Minibinder replacements against HypC from Mobiluncus mulieris

The surface that the binder covers is a helix of the target, together with the loop that follows it, the N-terminus and parts of nearby strands. It presents a mix of acidic, polar and hydrophobic side chains. The target is hydrogenase isoenzymes formation protein HypC from Mobiluncus mulieris, and the design is a helical minibinder of 65 residues.

Target sequence: MCVGVPCRILSIGDGPMPMGRIDVVGQIQDVCLAYVPEAKVGDYVLIQNGFAMSLLTVEEAEQSLETWVDLGMVEPEILAQAKGADEAVLARSIF

Starting binder sequence: HHHHTAEGRIRYRMKQPDPEELKRIVRRKIRRSIRRLIRGDGSARTILRIIAIRLQILAMIDEVA

The two are predicted to dock like this:
């Protein structure tokens, strides 16, 4: 996907290029983080042409993923993973 | 039985939503977000970014249509 699908940063490399390993719709890819040097592991980003272009909050990522799921262009499991990561922390705290 | 086209692509027709329907879905979500913004229901920055993302999705749908 080259437009508007939020992806979670899994790890950030320590090489000369600021590269991140990112879960792109269930496929792990290396993506350049030069445009978002403040990005951290666990952040959601929008990817374009192999670059992370902007950081999203969890709500922004969930709402964007929900839109893609409603269009039938993203598997519902990807949205559930985004909700599960944030919700799992909160749910375990409550229960 | 389904009738096949010359290239046997009836499966595509059954699974491919109408671009006009896709745009209607996205426009509805944008309208809901605008109403949230007017009511002050949530962070304005977050709501505006959600709207911007949805406008990009609309542009993508228009590009392929």

All structures and outcomes here come from computation, and none from experiment. Each trial makes its replacements in the parent sequence, meaning the best binder so far. The starting binder cannot be placed on the target with confidence.

Trial 1 combines Ile53Ser and Met60Phe in helix 3. Predicted binding by this variant surpasses that of the starting sequence. The binder now takes a defined position, with Phe60 against target Val3, Trp68 and Met73, and Ser53 grazing target Ser64. An aromatic ring plausibly suits that hydrophobic cluster, but this trial alone cannot divide the credit. Both replacements are carried forward.

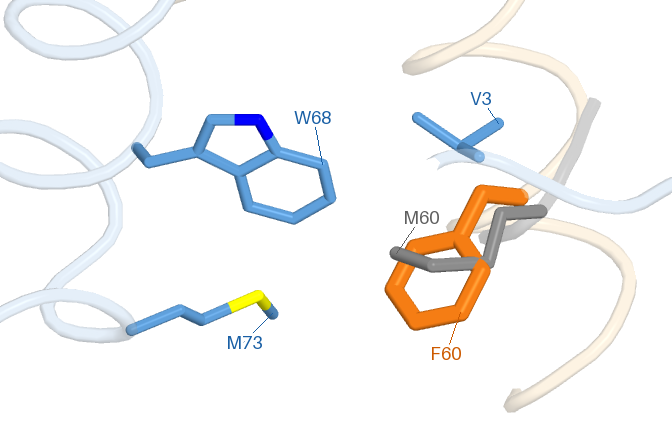
Met60Phe beside target Val3, Trp68 and Met73, with the old side chain gray, the new one orange and target residues blue. The close-ups each come from a single predicted structure, whose polar contacts are dashed; the text follows the consensus of the predictions, so the two can differ.

Trial 2 assesses Phe60Leu in helix 3, and the binder is predicted to underperform the parent sequence. Where Phe60 rested on target Val3, Trp68 and Met73, the leucine variant has no reliable placement at all. Hydrophobicity alone seems insufficient here, and the broad, flat ring may be what fills the site. Phe60 stays.

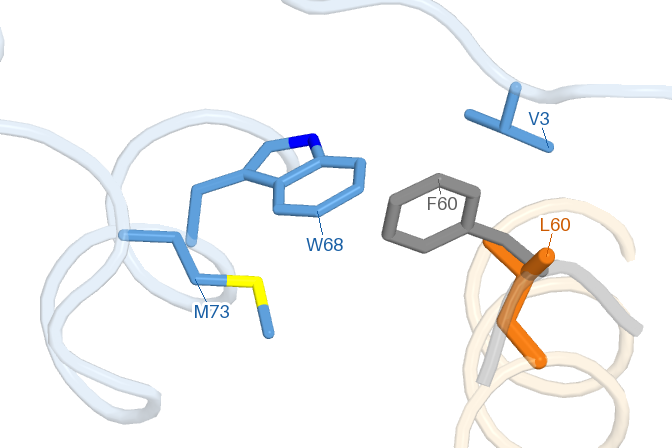
Phe60Leu with target Val3, Trp68 and Met73.

Trial 3 is Arg45Asn, also in helix 3. The model suggests that it leaves affinity about where it was. Arg45 only brushes target Glu60, and Asn45 makes no lasting contact. Despite the opposite charges, the original pairing appears too marginal to matter. The parent sequence keeps Arg45.

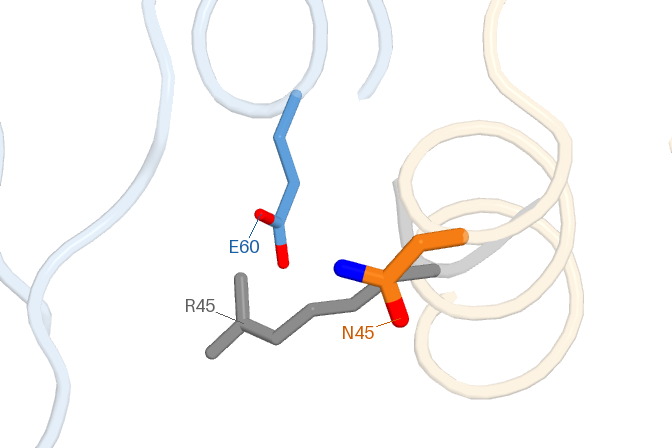
Arg45Asn with target Glu60.

Trial 4 makes Thr46Asn at the next position, and its computed effect on binding is strongly unfavorable. Thr46 lies against target Glu59, whereas with asparagine the binder can no longer be placed reliably. The larger amide may fit poorly there or unsettle the beginning of helix 3, though without a dependable structure both ideas are conjecture. Thr46 is retained.

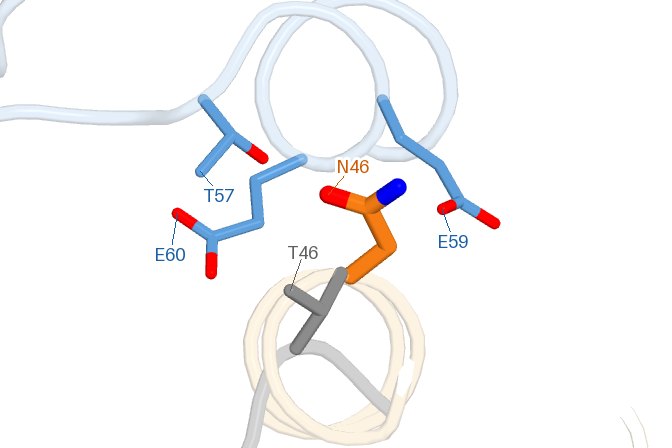
Thr46Asn near target Thr57, Glu59 and Glu60, with the variant laid onto the earlier design's pose.

Trial 5 introduces Arg54Lys in helix 3. Modelled binding by the variant exceeds that of the parent sequence. Arg54 hydrogen bonds to target Gln63 and Thr67, while Lys54 keeps only the bond to Gln63, and the binder shifts. The slimmer lysine may let the two proteins settle together better while preserving the positive charge, but the contacts alone do not explain the gain. Lys54 joins the parent sequence.

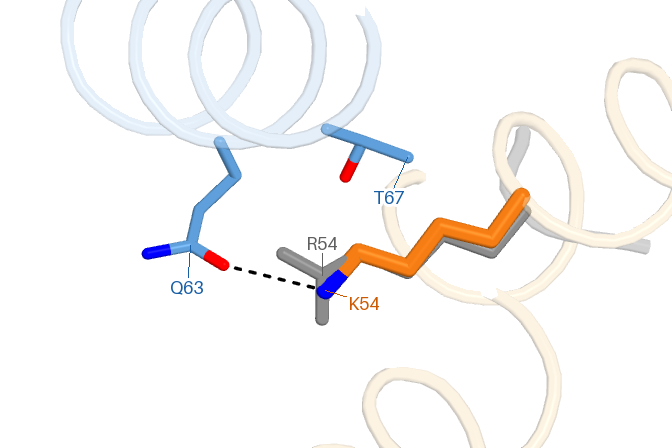
Arg54Lys with target Gln63 and Thr67.

Trial 6 assesses Ser53Ile, which restores the original helix 3 residue, and the binder is predicted to perform like the parent sequence. Isoleucine sits against target Ser64, which serine only skims, and the binder moves. Extra hydrophobic contact with a small polar residue seems to bring little. The result also points to Phe60 as the likelier source of the gain in trial 1, although the background now includes Lys54. Ser53 remains.

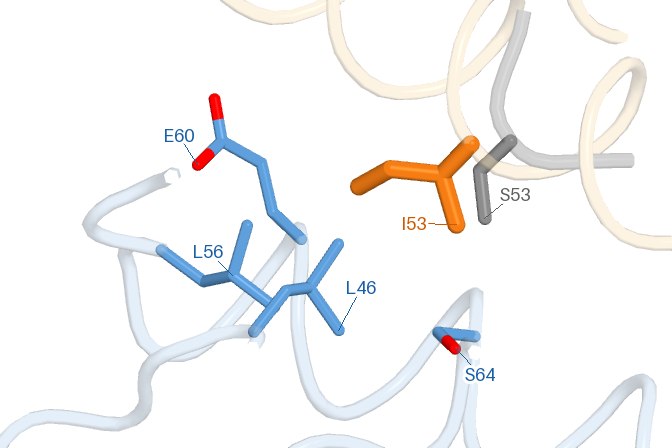
Ser53Ile with target Leu46, Leu56, Glu60 and Ser64.

Trial 7 is Ile57His in helix 3. The model suggests that affinity ends up far lower than before. Ile57 rests on target Thr67 and Trp68. Histidine keeps both contacts, reaches target Ser64 and hydrogen bonds to Trp68, while binder Lys54 gains hydrogen bonds to target Thr67 and the backbone of Gln63. However, the binder shifts, and its Ile25 and Val26 come away from target Leu71. The added polar bonds probably cannot repay the lost hydrophobic contact and the cost of burying a polar ring. Ile57 stays.

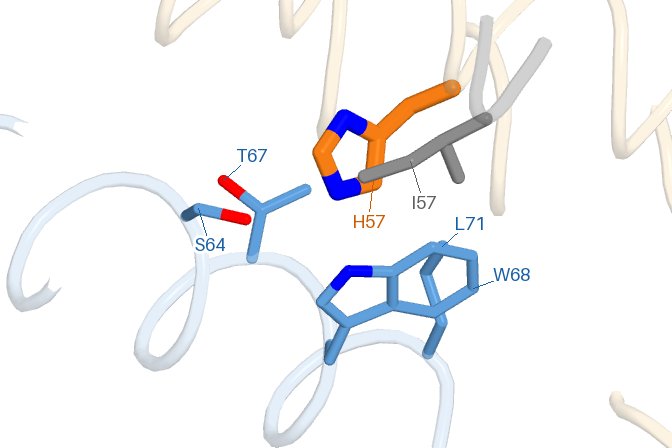
Ile57His with target Ser64, Thr67, Trp68 and Leu71.

Trial 8 makes Pro17Ser in the loop between helices 1 and 2, and the predicted effect on binding is strongly favorable. Pro17 has no persistent contact with the target, and Ser17 only just reaches target Met73. The larger change is elsewhere: the binder repositions, the backbones of its His4 and Ala6 hydrogen bond to target Gln27, and Ala6 settles on target Val25. Removing proline's rigid ring may free the loop enough for helix 1 to reach these residues. Ser17 is carried forward.

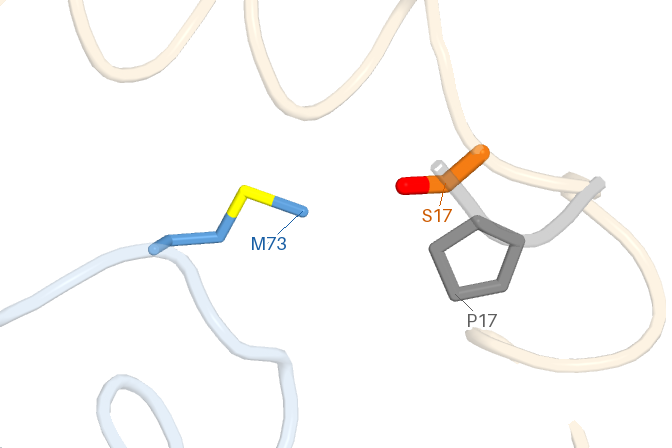
Pro17Ser with target Met73.

Trial 9 introduces Ile10Gln in helix 1. Predicted binding by the variant trails far behind that of the parent sequence. Ile10 nestles against target Val3, Trp68 and Met73, whereas Gln10 holds no stable contact. The binder shifts, and its His4 and Ala6 lose their contacts in the region of target Val25 and Gln27. A polar amide is a poor match for the hydrophobic cluster, and Ile10 appears to anchor this end of the binder. Ile10 is retained.

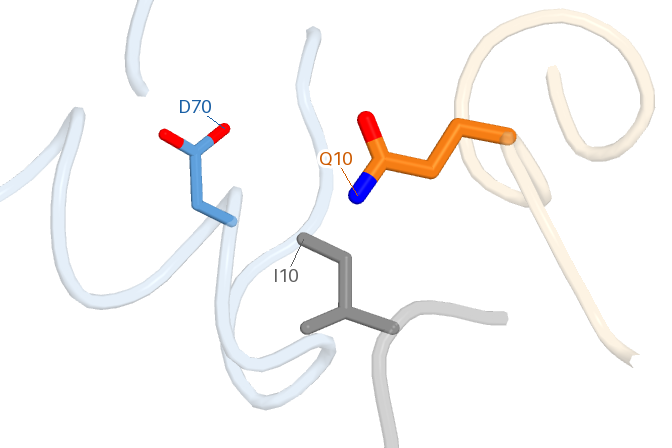
Ile10Gln near target Asp70, with the old binder laid onto the new pose.

Trial 10 assesses Ile25Lys in helix 2, and the binder is expected to perform much like the parent sequence. Both side chains lean on target Leu71. Lysine's methylene chain can probably supply the nonpolar contact while its charged tip stays in water. The parent sequence keeps Ile25.

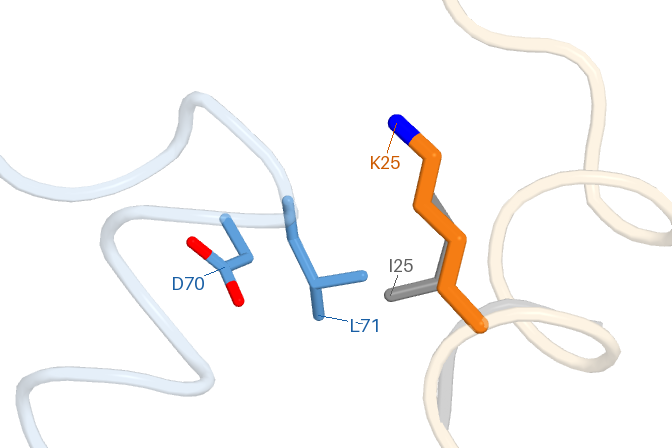
Ile25Lys with target Asp70 and Leu71.

Trial 11 pairs Arg36Lys in helix 2 with Arg49Phe in helix 3. The model suggests that together they lower affinity. Arg36 forms a salt bridge with target Glu59, while Lys36 has no regular partner on the target. Arg49 lies along target Glu60, forms a salt bridge with it and hydrogen bonds to the backbone of target Leu55. Phe49 contacts target Leu56 and Glu60 but can make neither polar interaction. Lost charge pairing on this acidic patch is the likely cause, though neither replacement can be blamed alone. Both arginines stay.

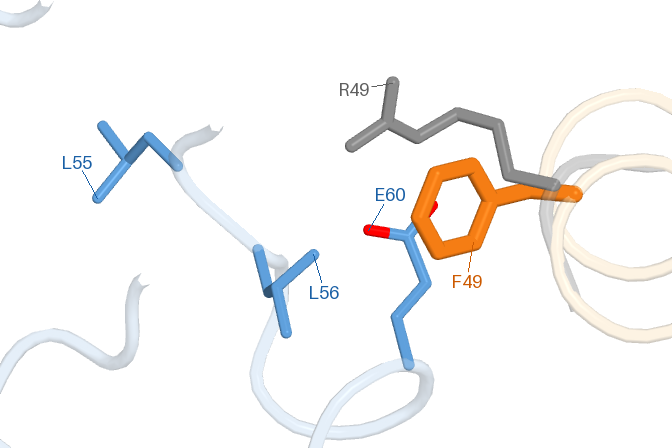
Arg49Phe with target Leu55, Leu56 and Glu60.

Trial 12 makes Thr5Ser in the N-terminal loop and Thr46Ser in helix 3, with essentially no computed effect on binding. Either residue at position 5 just grazes target Gln27. Thr46 now has only glancing contact with target Thr57, Glu59 and Glu60, and Ser46 hydrogen bonds to Glu60. Set beside Thr46Asn, this suggests that position 46 accommodates a small hydroxyl side chain more readily than an amide. Neither replacement is adopted.

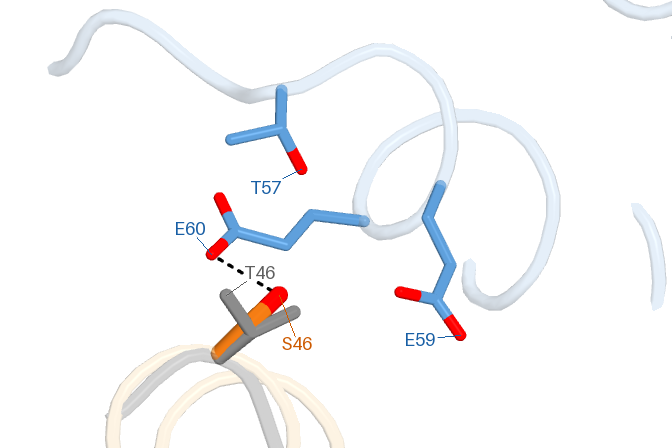
Thr46Ser with target Thr57, Glu59 and Glu60.

Trial 13 introduces Arg13Lys in helix 1. Modelled binding by the variant resembles that of the parent sequence. Like arginine, lysine runs along target Met73 and forms a salt bridge with target Glu75. A long aliphatic stem with a positive tip seems sufficient here. Arg13 remains.

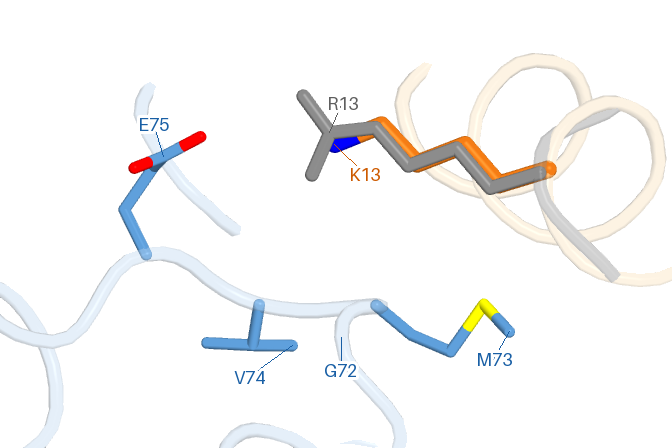
Arg13Lys with target Gly72, Met73, Val74 and Glu75.

Trial 14 assesses Val26Ser in helix 2, and the binder is predicted to underperform the parent sequence by a wide margin. Val26 presses on target Leu71, which serine scarcely reaches. Binder Leu22 also leaves Leu71, and the backbone bonds from binder His4 and Ala6 to target Gln27 disappear. New contacts, from binder Lys29 to target Leu71 and the Asp70 backbone and from binder Ile30 to target Thr67, do not compensate. Valine's nonpolar bulk probably helps hold the wider interface in register. Val26 stays.

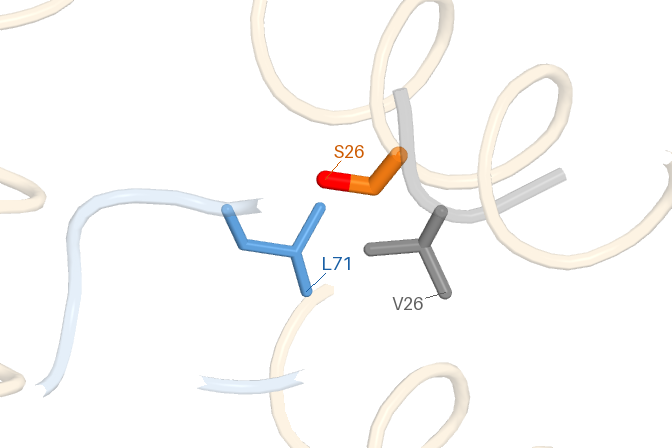
Val26Ser near target Leu71, with the old binder laid onto the new pose.

Trial 15 is Thr5His in the N-terminal loop. The model suggests that affinity is about unchanged. Histidine, like threonine, makes only faint contact with target Gln27. The neighboring binder residues bond to Gln27 through their backbones, which may explain why this side chain matters little. Thr5 is retained.

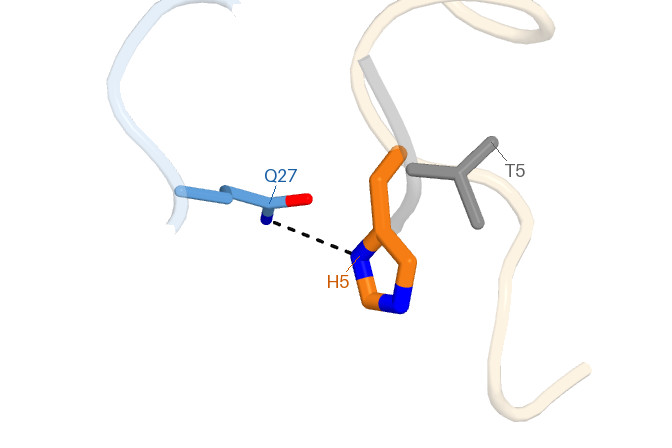
Thr5His with target Gln27.

Trial 16 makes Ala59Glu in helix 3, and the predicted effect on binding is neutral. Neither side chain stays in contact with the target, so the added charge presumably sits outside the interface. The parent sequence keeps Ala59.

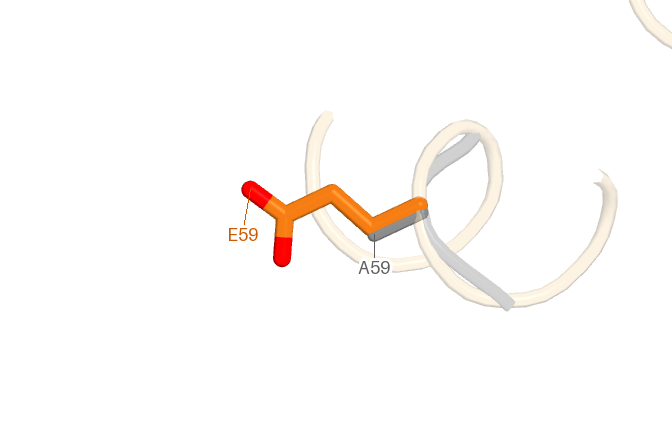
Ala59Glu, with no target residue close enough to be drawn.

The best design overall is the one from trial 8, which carries Pro17Ser, Ile53Ser, Arg54Lys and Met60Phe. Its predicted binding is far better than that of the starting sequence, and its interface is modelled with confidence.

Final binder sequence: HHHHTAEGRIRYRMKQSDPEELKRIVRRKIRRSIRRLIRGDGSARTILRIIASKLQILAFIDEVA

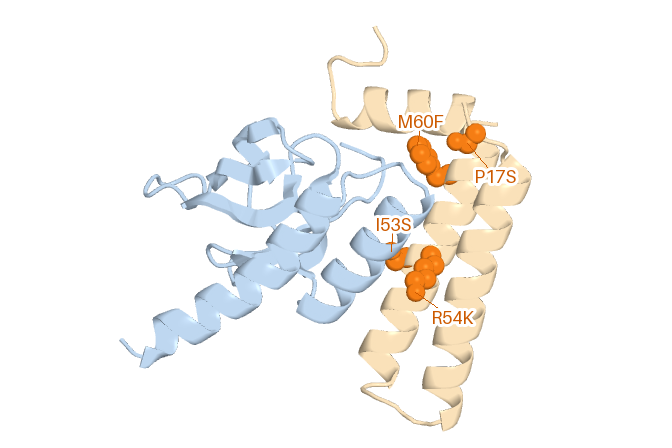
The whole final complex, with the target pale blue, the binder pale orange and the side chains that differ from the start as orange spheres.

The predictions favor a binder that covers the target's hydrophobic residues with nonpolar side chains of suitable shape. Around target Val3, Trp68 and Met73, that means aliphatic residues at binder positions 10 and 57 and an aromatic ring at 60, with the untested Met14 alongside. Target Leu71 is best met by a hydrophobic residue at binder position 26, next to Leu22, while position 25 accepts lysine as well as isoleucine.

Around this core, the modelled interface sets positive side chains against acidic ones: binder Arg13, Lys29, Arg36 and Arg49 pair with target Glu75, Asp70, Glu59 and Glu60, respectively. Lysine serves as well as arginine at binder position 13, and better at 54, opposite target Gln63. Serine is favored over proline at binder position 17, apparently because it lets the N-terminal end reach target Val25 and Gln27. Binder positions 5, 45, 53 and 59 tolerate the replacements tried.

The predictions argue against polar residues at binder positions 10, 26 and 57, leucine at 60, asparagine in place of a small hydroxyl side chain at 46, and giving up Arg36 and Arg49 together. They also disfavor extra hydrogen bonds that come at the expense of hydrophobic contact with target Leu71.